Interviewer: A tyrosine sits on a strand of our target, coenzyme PQQ synthesis protein D (PqqD) from Micromonospora, in a site it shares with valines and a phenylalanine. Facing it is an 81-residue minibinder.

The target sequence is: MLSVNPEVVWVDNDDEVRIYHPGTGEFQTLNATAARIWRKLANGAQIDDVVRDLATEFDAQDEHDRRQIDRDVREFVSELGQLGMLGPSRTAEAGR

The starting binder is: MKKKVKLGDNLTKRETIKLILEAYSNGKEAVVIDYETGEIVGHVDGTEEGLDNAMFYVPTEVKAPLDEPLPDDIQIYEVVQ

The two are predicted to dock like this:
């Protein structure tokens, strides 16, 4: 279960998001698609929920397109984790 | 002649960092002033250098926990035209 690192500060800017990690000094500017993923995670969505929601938003009806979305979301989440922007939930919550 | 509008009282470090990011993202000019010294310690002027300098001072030089109020001497203002 992943969640936004509570030590990170972020803001919306139109359809983008800007993230700053004061502990590491890392900045990220997330484009519209990445920002949608981030906002869902910030609101407690799990990766599978994010993939499902994006598939609906992009009208991705077949399994090939859904697997592409899954791969892109997971790769993005991995990148944010490496930057310290996301991490495992310490509360081990069962879905939100 | 430019004016300054205070962006809040008793802001936490987190809230102050958010205001710096919001000013930059919205193309607004903002200053962080340390009233103990009278110095402008951060200036969001639309450049990445200005953002980096403002974001360096508040997280690094202020030794407060992220969600506790900054010292009263540290204030952030939007600069209005």
């Amino acid at each position: 279960m992943l969640s936004v690192n509570p030590e990170v500060v972020w803001v919306d800017n139109d359809d983008e998001v800007r993230i700053y990690h004061p502990g590491t000094g890392e900045f990220q500017t997330l484009n519209a698609t990445a920002a949608r993923i981030w906002r869902k995670l910030a609101n407690g969505a799990q990766i599978d929920d994010v993939v499902r929601d994006l598939a609906t938003e992009f009208d991705a009806q077949d399994e090939h397109d859904r697997r592409q979305i899954d791969r892109d979301v997971r790769e993005f989440v991995s990148e944010l984790g490496q930057l310290g922007m996301l991490g495992p939930s310490r509360t081990a919550e069962a879905g939100r | 002649m430019k004016k300054k509008v205070k962006l809040g009282d008793n802001l936490t470090k987190r809230e102050t960092i958010k205001l710096i990011l919001e000013a930059y993202s919205n193309g607004k000019e903002a200053v962080v002033i340390d009233y103990e010294t009278g110095e402008i310690v951060g200036h969001v002027d639309g450049t990445e250098e200005g953002l980096d300098n403002a974001m360096f001072y508040v997280p690094t030089e202020v030794k407060a926990p992220l969600d506790e109020p900054l010292p009263d001497d540290i204030q952030i203002y939007e600069v209005v035209q």

How should we read the comparisons?

Designer: Every structure and binding outcome here is computed, and none is measured. Each mutant is compared with the template, meaning the best design so far.

Interviewer: Take R14Y with Y24T, in the binder's first helix. R14 hydrogen-bonds to the backbone of target P6 and V8, and Y24 rests against target R18. What happens?

Designer: Predicted affinity decreases, and the mutant cannot be placed reliably on the target. Tyrosine probably cannot reproduce arginine's hydrogen bonds, and threonine has less reach than the ring it replaces, but either mutation could be responsible.

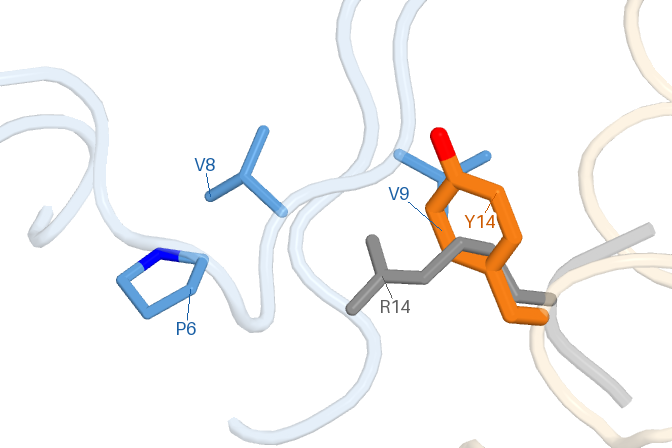
R14Y near target P6, V8 and V9, with the old side chain gray, the new one orange and target residues blue. In every panel, a dashed line is a polar contact in that particular model; a bond that most other predictions lack is treated as absent in the text.

Interviewer: What about S25Y with N26T, on the same helix? S25 hydrogen-bonds to target R18 and, through its backbone, to target N13, which N26 only grazes.

Designer: Computed binding is about the same, so the template stays. Y25 leans on R18, while T26 finds no lasting partner. The new packing may offset the lost hydrogen bonds and some lost contacts at binder L21 and L51.

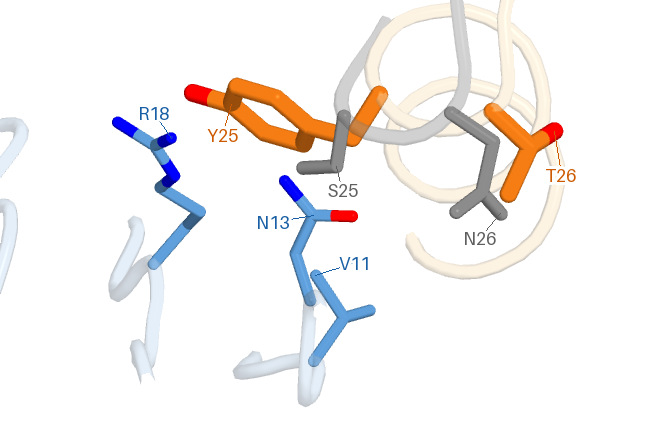
S25Y and N26T beside target V11, N13 and R18.

Interviewer: Binder L21, also in the first helix, nestles among target V9, V11, Y20 and F27. How does L21S fare?

Designer: It is predicted to bind more weakly, and its position on the target becomes uncertain. A small polar serine likely leaves that hydrophobic patch unfilled.

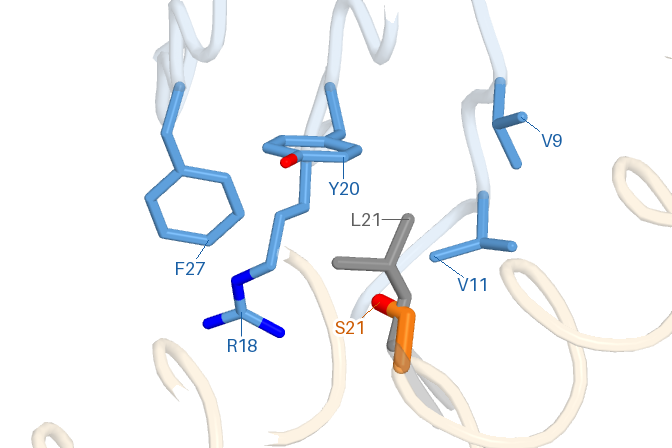
L21S among target V9, V11, R18, Y20 and F27.

Interviewer: In the binder's second helix, L51 touches target F27, and P59 meets target Y20 and P22. What do L51M and P59A do?

Designer: Predicted affinity increases, and both enter the template. M51 still meets F27, while A59 keeps only P22. Flexible methionine may fit the ring better, or removing proline may relax the helix; their effects cannot be separated here.

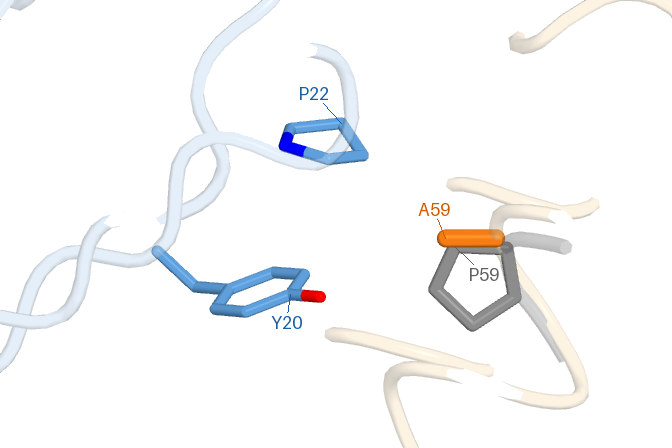
P59A beside target Y20 and P22.

Interviewer: On that helix, M55 lies against target Y20, and F56 just brushes it. What comes of M55L with F56R?

Designer: Computed binding goes up, so both are carried forward. L55 lies against Y20 and R56 brushes it, much as before, so the contacts don't explain the gain. Leucine may simply match the ring's shape better.

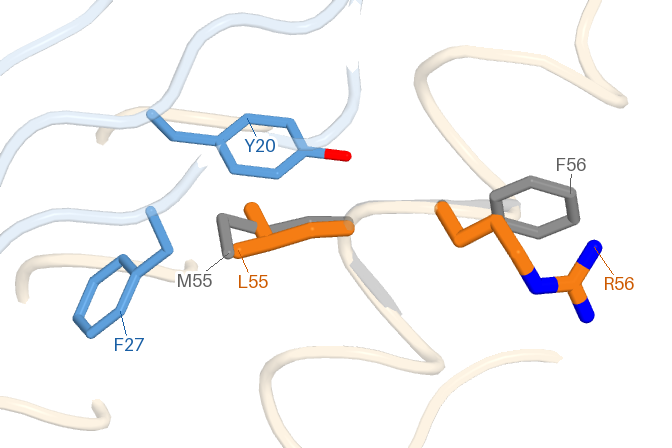
M55L and F56R near target Y20 and F27.

Interviewer: Consider L21K with E22D. Binder L21 occupies its patch of valines and aromatic rings, and E22 rests on target V11.

Designer: The pair is strongly disfavored by the calculation, with no dependable arrangement of the complex. Burying lysine's charge among hydrophobic residues is the likely cost, though the shorter aspartate may contribute.

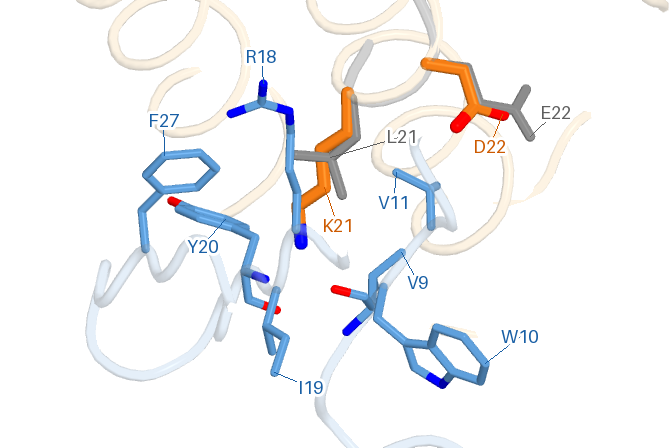
L21K and E22D laid onto the template's pose, near target V9, V11, Y20 and F27.

Interviewer: Out in a binder loop, L66 sits against target E7. What does L66N do?

Designer: Predicted affinity decreases sharply. N66 hardly reaches E7. Although glutamate is charged, its side chain has a nonpolar stem, which leucine probably covers better than asparagine does.

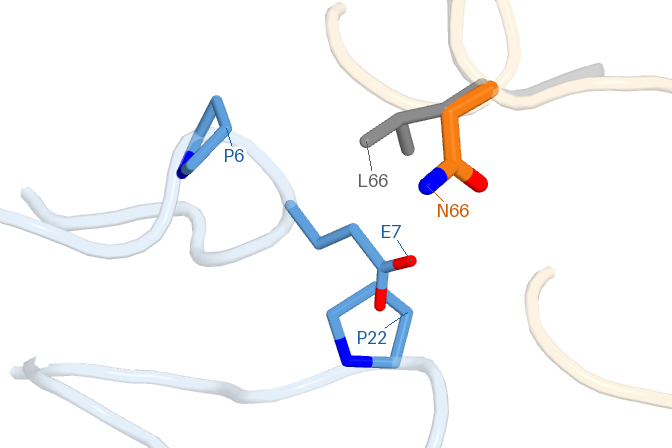
L66N near target P6, E7 and P22.

Interviewer: And Y24G alone, where the binder's tyrosine lies along target R18?

Designer: Computed binding goes down. G24 makes only glancing contact with R18. Losing the ring probably costs packing, which also fits the earlier threonine mutant, and glycine may loosen the helix.

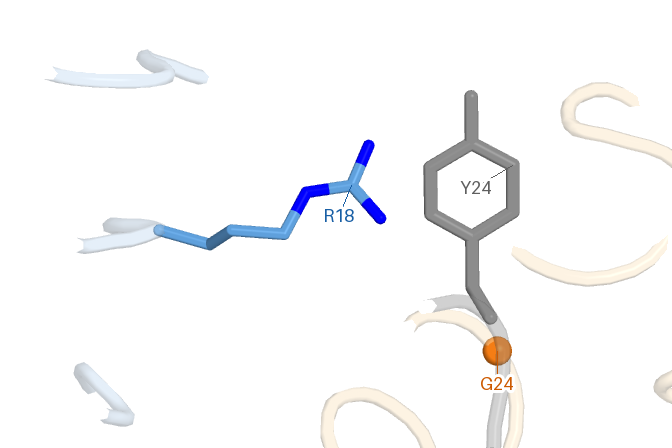
Y24G beside target R18.

Interviewer: The template has L55 against target Y20. How does L55A compare?

Designer: It is predicted to bind much more weakly. A55 still touches Y20, and binder D52 now meets target F27, but binder I17 loses target P22. Alanine likely covers too little of the ring and lets the binder shift.

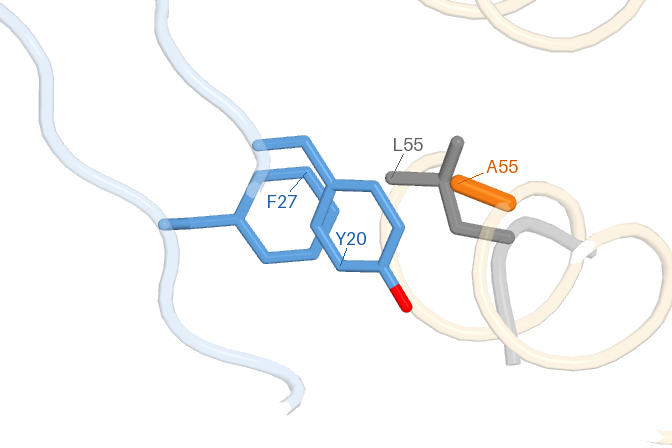
L55A near target Y20 and F27.

Interviewer: E48, in the binder's second helix, only skims target F27. What about E48F?

Designer: This mutant is favored by the calculation and becomes the template. F48 now packs against F27, presumably because an aromatic ring is a better partner for it than a charged carboxylate.

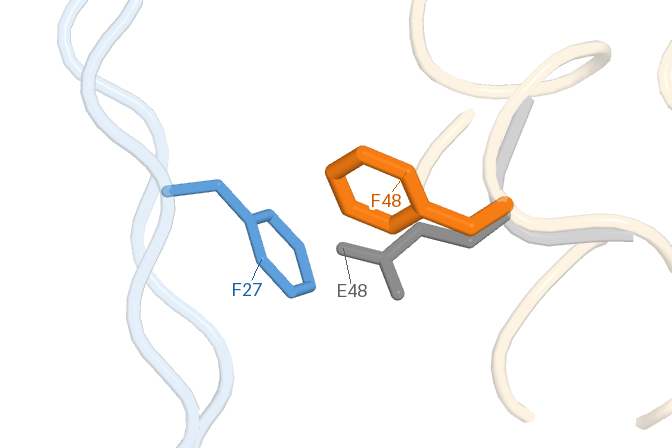
E48F beside target F27.

Interviewer: Back in the first helix, K18 touches target V11, as does L21 within its patch. What happens with K18W and L21Y?

Designer: Computed binding goes down steeply, and no trustworthy placement emerges. Two bulky rings may crowd the target's strands, though neither can be blamed alone.

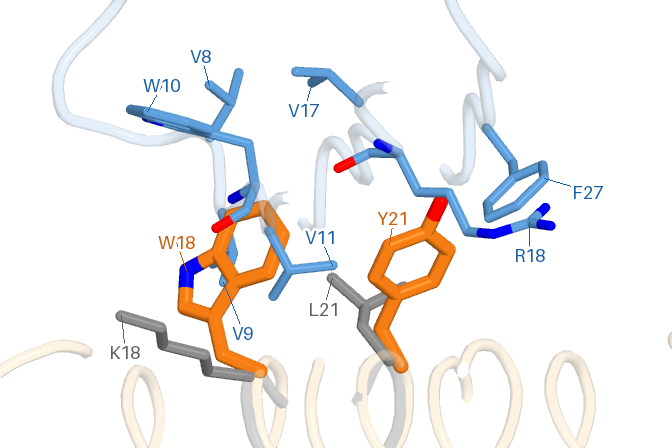
L21Y and K18W laid onto the template's pose, near target V9, W10, V11 and F27.

Interviewer: How about T16I with R56S? Binder T16, in the first helix, has no regular target contact, and R56 only brushes target Y20.

Designer: Predicted affinity is essentially unchanged, and neither mutation is kept. I16 still lacks a partner, and S56 remains at the fringe of Y20. Both positions appear peripheral.

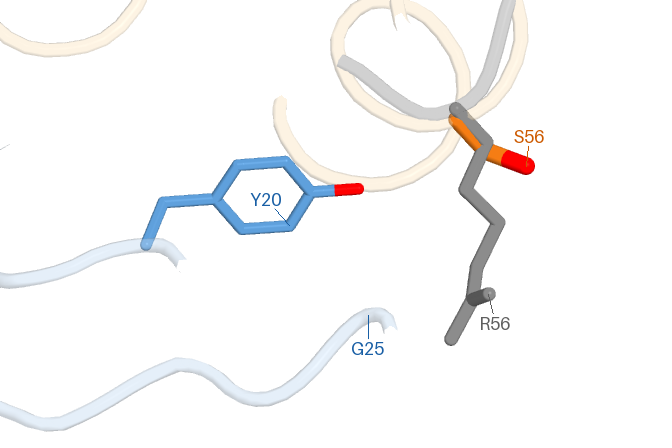
R56S near target Y20 and G25.

Interviewer: Binder L55 meets target Y20, and A59 meets target P22. What do L55E and A59Q give?

Designer: They are heavily disfavored by the calculation, which leaves the binding arrangement unresolved. Glutamate probably brings charge to a place suited to nonpolar packing, and glutamine may fit poorly beside P22.

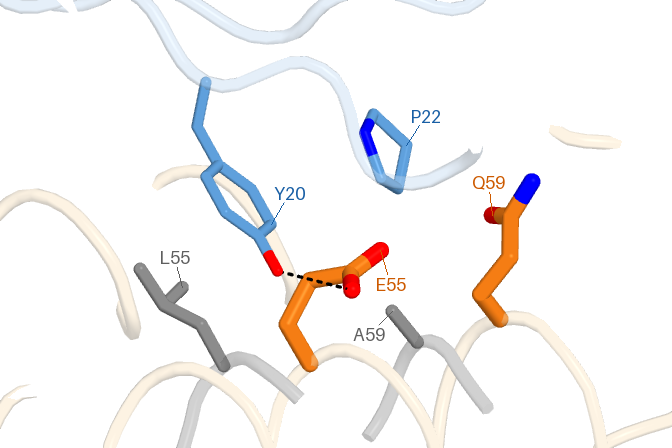
L55E and A59Q beside target Y20 and P22.

Interviewer: Take N26Y with R56H. Binder N26 and R56 have only faint contact with target N13 and Y20, respectively.

Designer: Computed binding holds about level, so the template stands. Y26 hydrogen-bonds to the backbone of target D12, H56 stays marginal, and binder R14 loses its packing against target V9. The gain and loss may cancel.

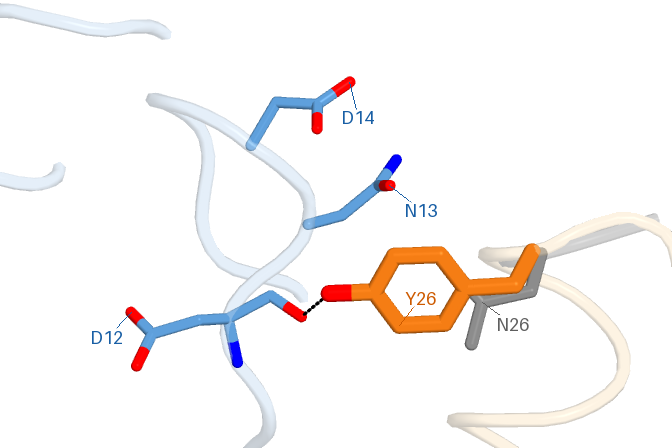
N26Y near target D12, N13 and D14.

Interviewer: What of S25Q with F48I? Binder S25 touches target N13 and hydrogen-bonds to target R18, while F48 lies against target F27.

Designer: Predicted affinity decreases greatly. Q25 touches N13 and R18 and retains the hydrogen bond, but I48 has no lasting contact. That points to the lost aromatic pairing, although glutamine's effect isn't isolated.

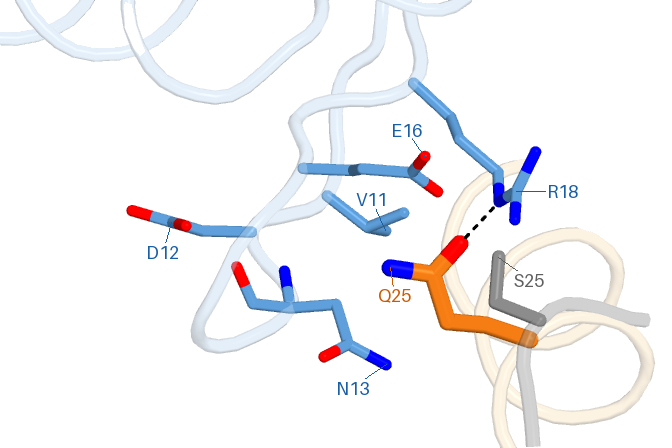
S25Q near target V11, N13 and R18.

Interviewer: And L21W alone, replacing the leucine amid target V9, V11, Y20 and F27?

Designer: This mutant is predicted to bind far more weakly, with no reliable fit to the target. Tryptophan is hydrophobic but probably too large, which suggests that size matters here alongside chemistry.

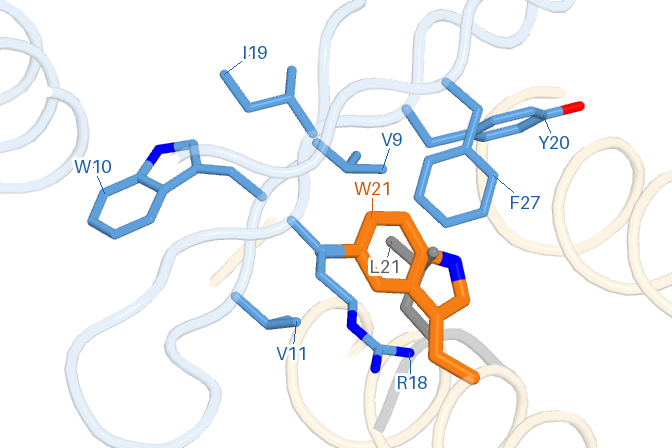
L21W among target V9, V11, Y20 and F27.

Interviewer: Which design ranks highest overall?

Designer: The template carrying E48F, L51M, M55L, F56R and P59A. It is predicted to bind much more tightly than the start, and its interface is modelled with confidence.

Its sequence is: MKKKVKLGDNLTKRETIKLILEAYSNGKEAVVIDYETGEIVGHVDGTFEGMDNALRYVATEVKAPLDEPLPDDIQIYEVVQ

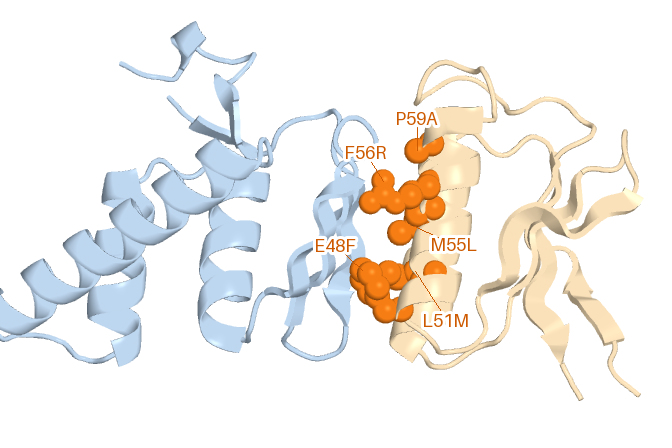
The whole final complex, with the target pale blue, the binder pale orange and side chains that differ from the start as orange spheres.

Interviewer: So what does this target want from a binder?

Designer: The predictions favor well-fitted nonpolar cover over target V9, V11, Y20 and F27. On the binder, that means leucine at 21 in the middle of the patch, leucine at 55 against Y20 and phenylalanine at 48 against F27. Methionine at 51 and alanine at 59 are favored as a pair.

Around that core, they favor binder L66 against target E7 and binder Y24 along target R18. The best design also keeps hydrogen bonds from R14 to the target backbone and from S25 to R18, though neither is varied alone and one mutant tolerates tyrosine at 25. Binder positions 16, 26 and 56 look permissive.

The calculations argue against shrinking the side chains at 24 and 55, putting asparagine at 66, or making 21 small and polar or very bulky. Charge at 21 or 55 also looks unfavorable, though that evidence comes from paired mutations.